Target, a cupin domain-containing protein from Alteromonadales (possibly one domain of it): MLKKQNLFGQIPADLTVEVFDILYQKHGVTIERIVSNGQSSPEQGWYQQSHDEWVIVLQGSASLGFETEDDVQLAAGEHILIPSMMKHKVVTTSSNPPTIWLAVHVNNPAGCCADNADGTAL

Starting design, a minibinder of 74 residues: SEEARRAFEAIKPSLEAAMERFPDRNPDALFELLEMMVDRFLFRNGLEPDDDTGPILRRAVKEFYEEKRRRAAQ

Modelled complex:
């Protein structure tokens, strides 16, 4: 049976932590919903992964930081492709309303969202 | 600990959704997905690794998954 779901539904009541839901993981593609509420990346370290990541903000707003590029602000409806190996971090996420993201990871056969390239967190 | 309990309650709906969403995945592969979800959760939320939260959470998730498997087998 086909099952319809709503990405704006079932938002966790406790938003003191970021919450990640894996929506699909097959054929080298992982799709996930991320709910943030003012959280940002740790002060030290970068995310870096060996696959492309396409990400959209569906609600709220966020700012992404890059090692060698200017920060990118994303409002609701805005999206960006983060190419394989590009170091990035989350600089800000909105609260009131919380930030809802959808991320699509392509050519990620292990379902892992990041490879650690510099010995720091992801 | 209280931190580990809150972490489990926060991730539990996502673990349940994954088990419902991937019914064709063999049990060991599904558990590996749940472990990956726990590791990402701990990492992104700064809950790793030298307090009790990580090991306690991993154990709680394993017990939760094993209970779900037992009930499904009945």
């Amino acid at each position: 049976m086909l099952k319809k779901q709503n990405l704006f539904g079932q938002i966790p009541a406790d938003l003191t932590v970021e919450v990640f839901d894996i929506l699909y993981q097959k054929h080298g593609v992982t799709i996930e919903r991320i709910v943030s509420n003012g959280q940002s990346s740790p002060e030290q370290g970068w995310y870096q992964q060996s696959h492309d990541e396409w990400v959209i903000v569906l609600q709220g707003s966020a700012s992404l930081g890059f090692e060698t590029e200017d920060d990118v602000q994303l409002a609701a409806g805005e999206h960006i492709l983060i190419p394989s190996m590009m170091k990035h971090k989350v600089v800000t996420t909105s609260s009131n309303p919380p930030t809802i993201w959808l991320a699509v990871h392509v050519n990620n056969p292990a379902g892992c969202c990041a490879d650690n390239a510099d010995g720091t967190a992801l | 600990s209280e931190e580990a309990r809150r972490a489990f309650e926060a991730i539990k709906p996502s673990l349940e959704a994954a088990m419902e969403r991937f019914p064709d995945r063999n049990p060991d592969a599904l558990f590996e997905l749940l472990e990956m979800m726990v590791d990402r959760f701990l990492f992104r939320n700064g809950l790793e690794p030298d307090d009790d939260t990580g090991p306690i959470l991993r154990r709680a998730v394993k017990e939760f998954y094993e209970e779900k498997r037992r009930r499904a087998a009945q």

The site centred on a target strand running from Val19 to Gln25, with Val17 and Glu18 in the preceding loop and Glu32 and Tyr47 nearby. The binder met it with its first two helices and the loop between them, while a third helix made no steady contact. All structures and changes in binding described here came from computer modelling of the interface, and none was measured. Each variant was built on, and compared with, the running best, initially the starting design.

The first variant placed leucine in place of Arg40 and glutamine in place of Arg44, both in the binder's second helix, and ranked far lower. Arg40 had lain against target Phe20 and formed a salt bridge with Glu32. Arg44 had paired with target Glu18 and touched Phe20 and Tyr47. Arginine suits such a surface because its long chain can rest on an aromatic ring while its charged tip reaches a carboxylate. Neither replacement carried a charge, and the variant could not be placed on the target with confidence.

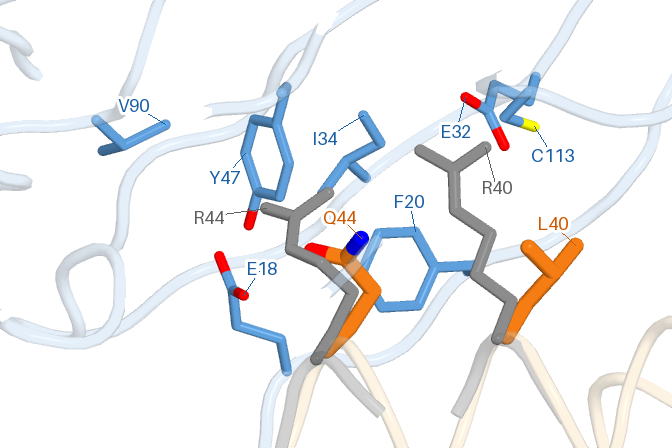
Leucine in place of Arg40 and glutamine in place of Arg44, overlaid on the earlier pose near target Glu18, Phe20, Glu32 and Tyr47, with old side chains gray, new ones orange and target residues blue. Throughout, dashed lines are the polar contacts of just the one model drawn; the discussion ignores those that don't recur across predictions.

Tyrosine in place of Phe22, with glycine in place of Arg40, also underperformed badly in silico. Phe22, in the binder's loop, had rested against target Ile22, Tyr24 and Gln25. No reliable pose emerged. Tyrosine kept the ring, whereas glycine removed the salt bridge to Glu32 and tends to destabilize helices, making it the likelier cause.

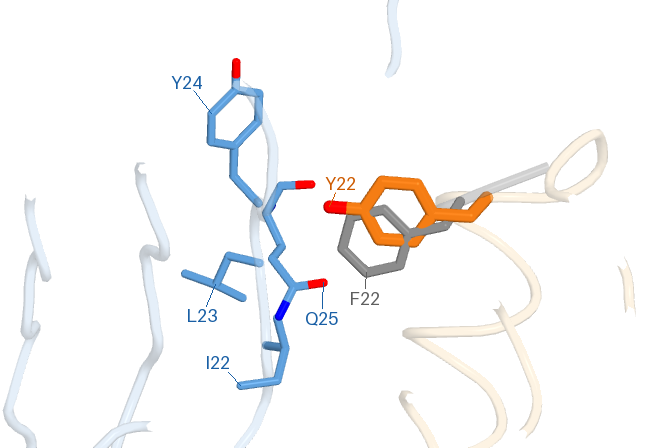
Tyrosine in place of Phe22, overlaid on the earlier pose beside target Ile22, Leu23, Tyr24 and Gln25.

Tyrosine in place of Phe22, now with histidine in place of Phe43, was predicted to be harmless, though no better, and was not kept. The pose shifted, and binder Tyr22 touched only target Gln25. In the second helix, Phe43 had contacted target Tyr47. Histidine kept that contact, hydrogen-bonded to Ser41 and reached Pro42, Trp46 and Lys89. Binder Ser14 and Arg25 lost hydrogen bonds to target Asp21 and Gln25, respectively, perhaps offsetting the gains. The tolerance of tyrosine here pointed further to glycine as the earlier problem.

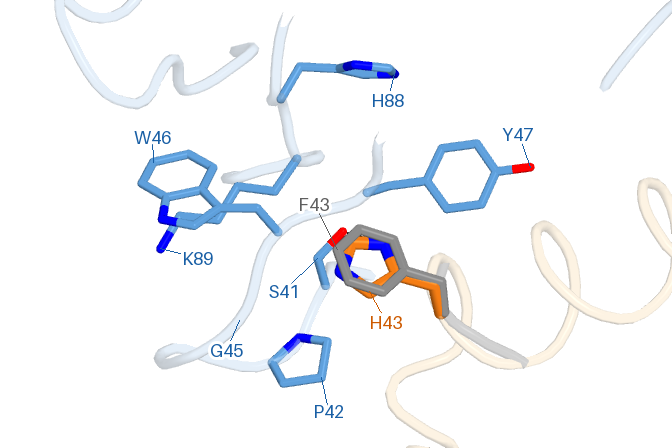
Histidine in place of Phe43 near target Ser41, Pro42, Trp46, Tyr47 and Lys89, with the old binder overlaid on the new pose.

With lysine in place of Arg25 and isoleucine in place of Leu33, the ranking was essentially unchanged, and the running best stayed. Arg25, in the binder's loop, had hydrogen-bonded to the side chain and backbone of target Gln25, which lysine merely grazed. In the second helix, Leu33 had only brushed Gln25, while isoleucine settled against target Ile22. Binder Ser14 and Asn45 also lost hydrogen bonds to the target backbone. Either the lost bonds mattered little or the new hydrophobic contact compensated.

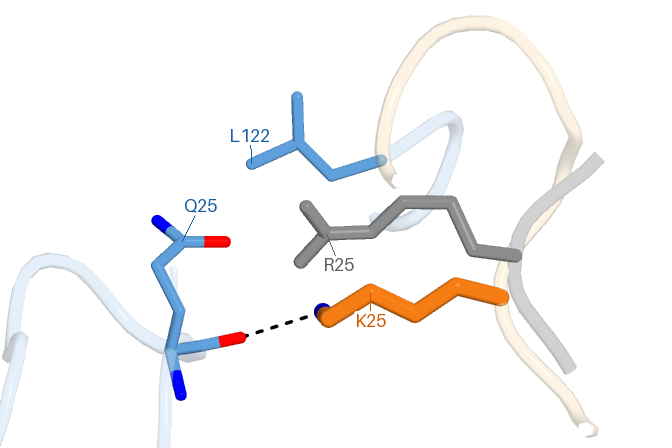
Lysine in place of Arg25, with target Gln25 and Leu122.

Leucine in place of Phe22, together with tyrosine in place of Phe41, was predicted to be harmful. Binder Phe22 lost the broad ring that had spanned target Ile22, Tyr24 and Gln25. Phe41, in the second helix, gained a polar hydroxyl where it had met the nonpolar target Val17. The pose was too uncertain to show which edit was responsible.

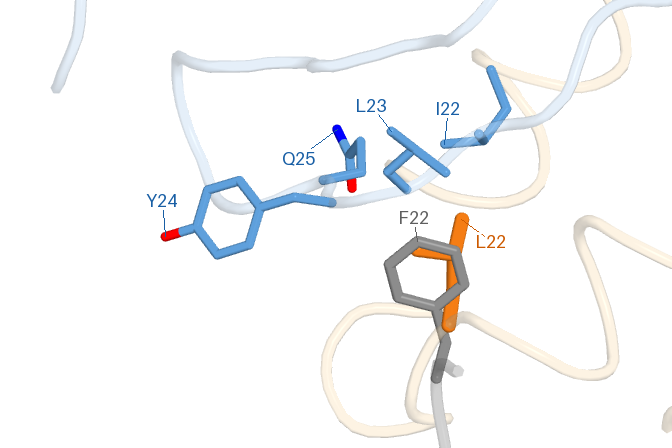
Leucine in place of Phe22, with target Ile22, Leu23, Tyr24 and Gln25.

Tyrosine in place of Asn45, alone, ranked lower. This residue, at the end of the binder's second helix, had touched target Val17 and Glu18 and hydrogen-bonded to the Glu18 backbone. The variant gave no dependable pose, but a large ring probably could not reproduce the short amide's close approach to the main chain.

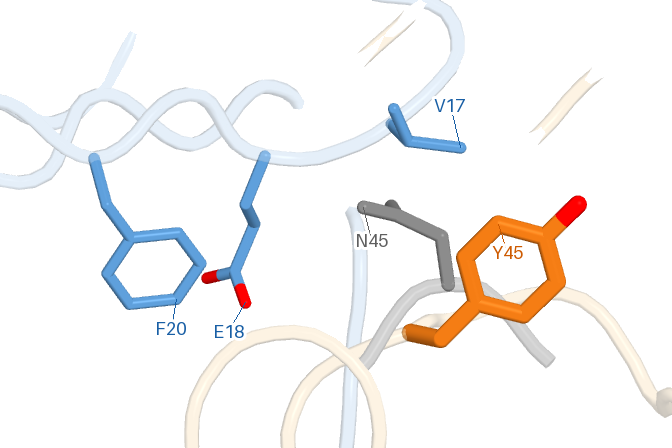
Tyrosine in place of Asn45, with target Val17, Glu18 and Phe20.

Arginine in place of Ala17, with glutamate in place of Met36, outperformed the running best in silico, and both edits were carried forward. Ala17, in the first helix, had made no steady contact. Arginine formed a salt bridge with target Asp21 and a hydrogen bond to the Phe20 backbone, while binder Ser14 gave up its bond to Asp21. In the second helix, Glu36 lost methionine's contact with target Ile22 and made no lasting new one. Binder Phe43 also reached target Ser41 and Pro42. The new charge pair was the most plausible source of the gain, though it was not tested alone.

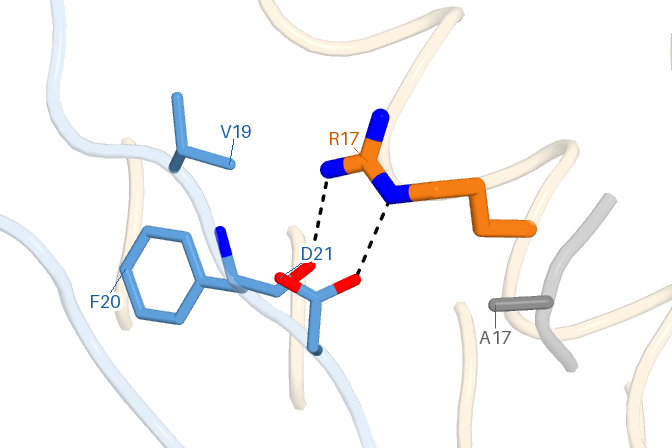
Arginine in place of Ala17, with target Val19, Phe20 and Asp21.

Phenylalanine in place of Ala18, in the first helix, underperformed in silico. Alanine had only skimmed target Ile22, and the ring pressed against it. Binder Met37 gained contact with target Phe20, while Arg25 lost contact with Gln25. The added hydrophobic contact did not pay off, perhaps because the space beside the strand was too tight for a ring.

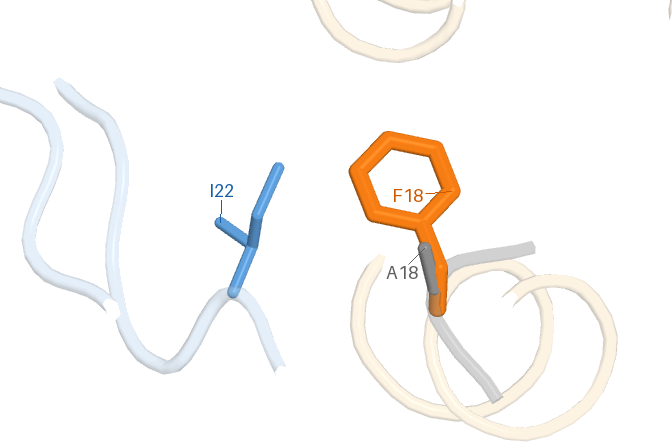
Phenylalanine in place of Ala18, with target Ile22.

Alanine in place of Leu33 was predicted to be helpful and became the running best. Leucine had by then been lying against target Ile22 and Gln25, whereas alanine made only glancing contact with these and Thr30. Binder Phe22 gained contact with target Leu23, and Met37 with Phe20, although contacts of Ala10 with target Val17 and of Asn45 with Glu18 lapsed. The smaller side chain may have let its neighbours seat better on the strand.

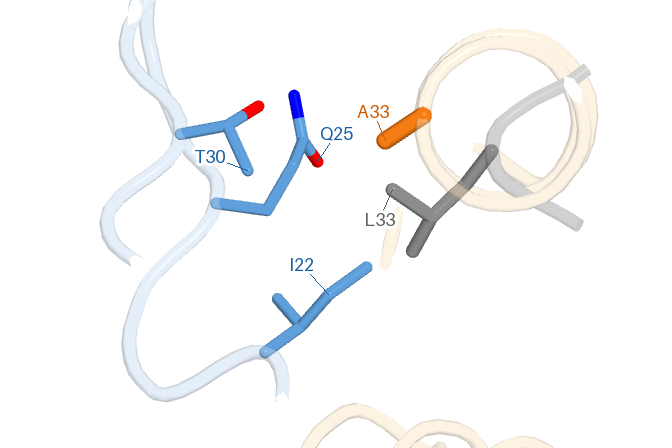
Alanine in place of Leu33, with target Ile22, Gln25 and Thr30.

A variant with leucine in place of Ser14 and methionine in place of Arg44 ranked far lower. Ser14, in the first helix, had hydrogen-bonded to the backbone of target Phe20, and leucine offered only nonpolar contact with Val19 and Phe20. Methionine lost the salt bridge to target Glu18 and lay instead against Gln39, Ser40, Ser41 and Val90. Each edit traded a polar interaction for hydrophobic contact, and either could have caused the drop.

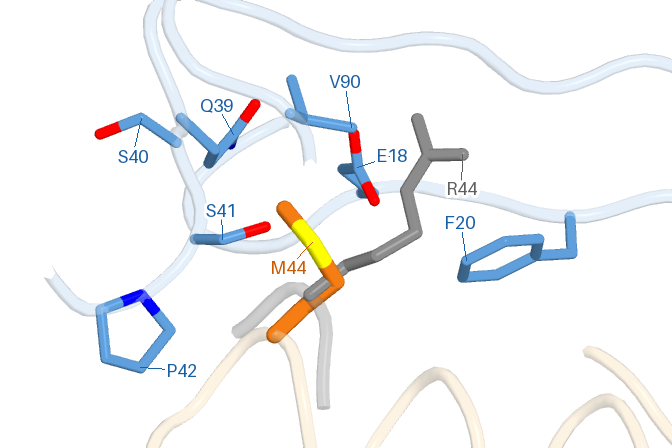
Methionine in place of Arg44, with target Glu18, Phe20, Gln39, Ser40, Ser41 and Val90.

Arginine in place of Ala18 was predicted to be harmful. It reached to target Gln25, where alanine had sat lightly on Ile22, and the pose shifted. Binder Arg40 and Gly46 gained hydrogen bonds to target His105 and Ser40, respectively, but Arg21 lost target Leu23, and Phe22 lost both Ile22 and Leu23. As with phenylalanine, the side chain seemed too large for this position.

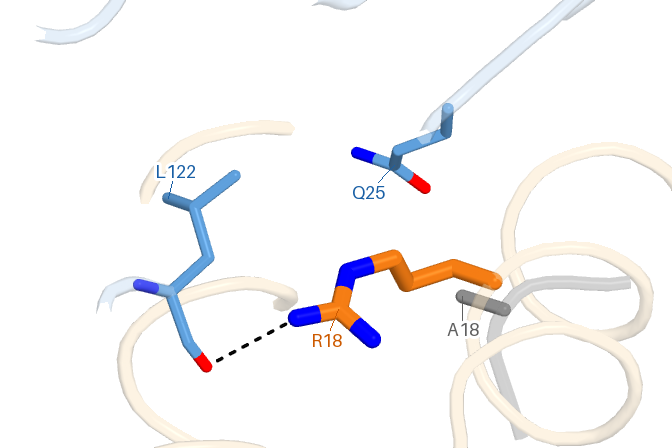
Arginine in place of Ala18 near target Gln25 and Leu122, with the old binder overlaid on the new pose.

Serine in place of Ala18, with tyrosine in place of Pro55, ranked higher, and both were carried forward. Serine fitted against target Ile22 and hydrogen-bonded to its backbone, adding a polar link with little bulk. Binder Leu34 also reached target Ile22, and Ser14 and Arg17 engaged Phe20 more fully. Position 55, in the third helix, had no steady target contact before or after. Serine was the more direct explanation, but removing a proline from a helix might also have helped the fold.

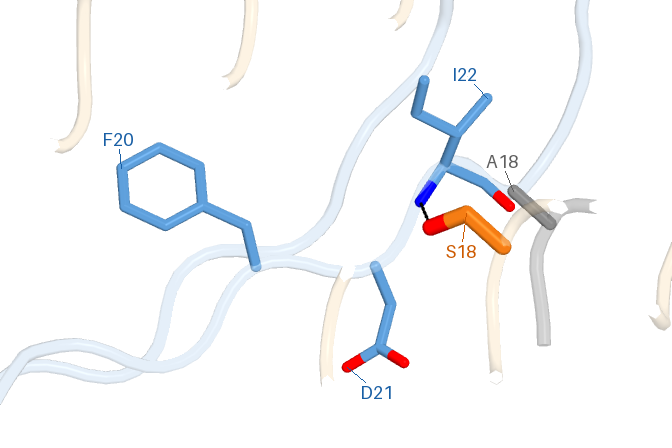
Serine in place of Ala18, with target Phe20, Asp21 and Ile22.

Leucine in place of Ala33, with glutamine in place of Lys68, underperformed by a wide margin in silico. The restored leucine again met target Ile22 and Gln25, and binder Arg25 hydrogen-bonded to Gln25, but Ser18 lost both its contact and its bond with target Ile22. Position 68, in the third helix, stayed off the interface. Leucine may have held the first helix away from the strand, consistent with the earlier gain from alanine, though an effect of Gln68 could not be excluded.

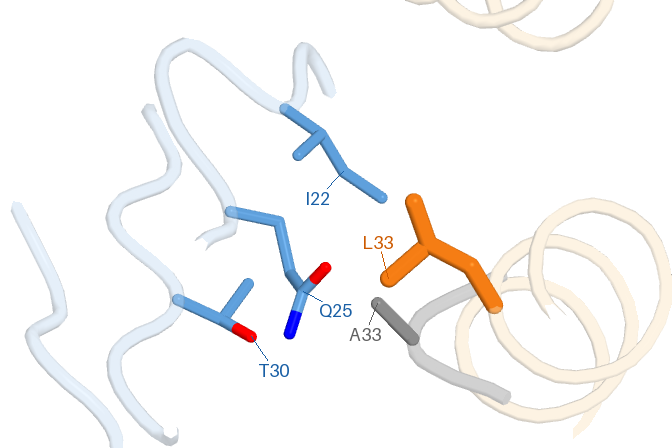
Leucine in place of Ala33, with target Ile22, Gln25 and Thr30.

Arginine in place of Lys12 and lysine in place of Arg71 were together predicted to be very harmful. These residues, in the first and third helices, kept their positive charge and made no steady target contact in either form. The contacts did not explain the result.

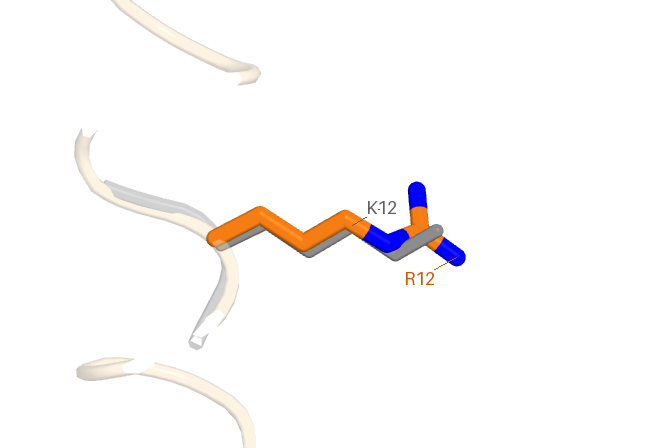
Arginine in place of Lys12, with no target residue near enough to be drawn.

Alanine in place of Ser14, with phenylalanine in place of Met37, ranked far lower. Alanine could not hydrogen-bond to the backbone of target Phe20 and scarcely reached that residue. Met37, in the second helix, had bridged target Phe20 and Ile22, but the rigid ring met only Phe20. Binder Arg25 gained bonds to target Gln25, while Ser18 lost its bond to Ile22, Leu34 lost Ile22 and Arg40 lost Phe20. Both edits plausibly loosened the centre of the interface.

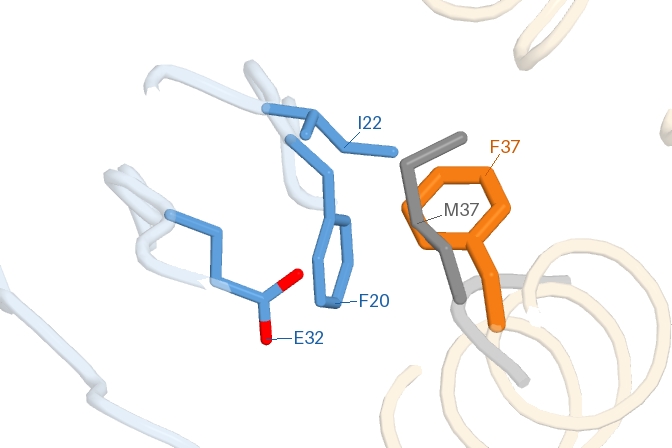
Phenylalanine in place of Met37, with target Phe20, Ile22 and Glu32.

Leucine in place of Ile11, in the first helix, strongly underperformed in silico. Isoleucine had made no steady target contact, and leucine just grazed Phe20. Binder Arg17 lost its bond to the target Phe20 backbone, Arg40 its contact with Phe20, and Phe43 its contact with Pro42. The changed branching may have disturbed how the binder's helices packed together, but that remained an inference.

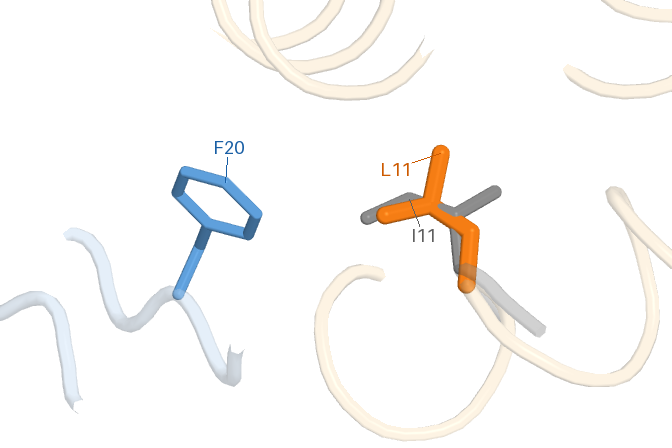
Leucine in place of Ile11, with target Phe20.

The overall best design carried Arg17, Ser18, Ala33, Glu36 and Tyr55. It ranked far higher than the starting design, and its interface was predicted with confidence.

Final design: SEEARRAFEAIKPSLERSMERFPDRNPDALFEALEEMVDRFLFRNGLEPDDDTGYILRRAVKEFYEEKRRRAAQ

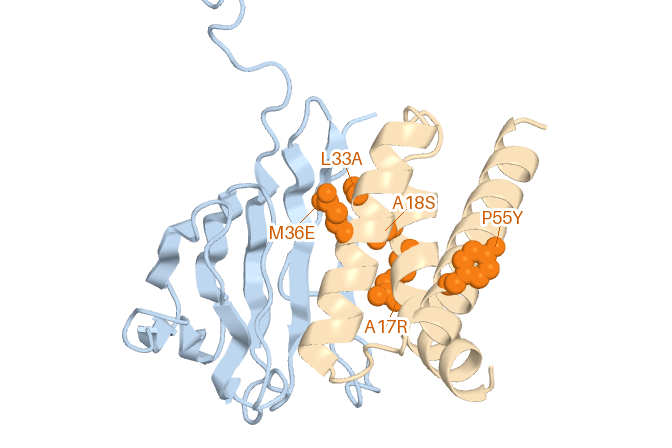
The final complex, with the target pale blue, the binder pale orange and side chains that differ from the start as orange spheres.

The predictions favored a binder that read the backbone of the target strand with short polar side chains: Ser14 at target Phe20, Ser18 at Ile22 and Asn45 at Glu18, supported by Arg21 at Ile22. They also favored arginines at binder positions 17, 40 and 44, opposite target Asp21, Glu32 and Glu18, respectively. Among these polar links, binder Leu34 covered target Ile22, and the flexible Met37 spanned Phe20 and Ile22. Aromatic side chains at binder positions 22, 41 and 43 covered target Ile22 to Tyr24, Val17 and Phe20, and the patch around Tyr47, with tyrosine at 22 and histidine at 43 tolerated together. Several of these preferences rested on paired edits or on contacts alone.

The predictions disfavored bulk at binder positions 18 and 45, leucine relative to alanine at 33, and every variant that removed Ser14, Arg40 or Arg44. Extra hydrophobic contact or hydrogen bonds to target Gln25 did not make up for losses along Phe20 to Ile22, and even conservative edits away from the interface could not be assumed harmless.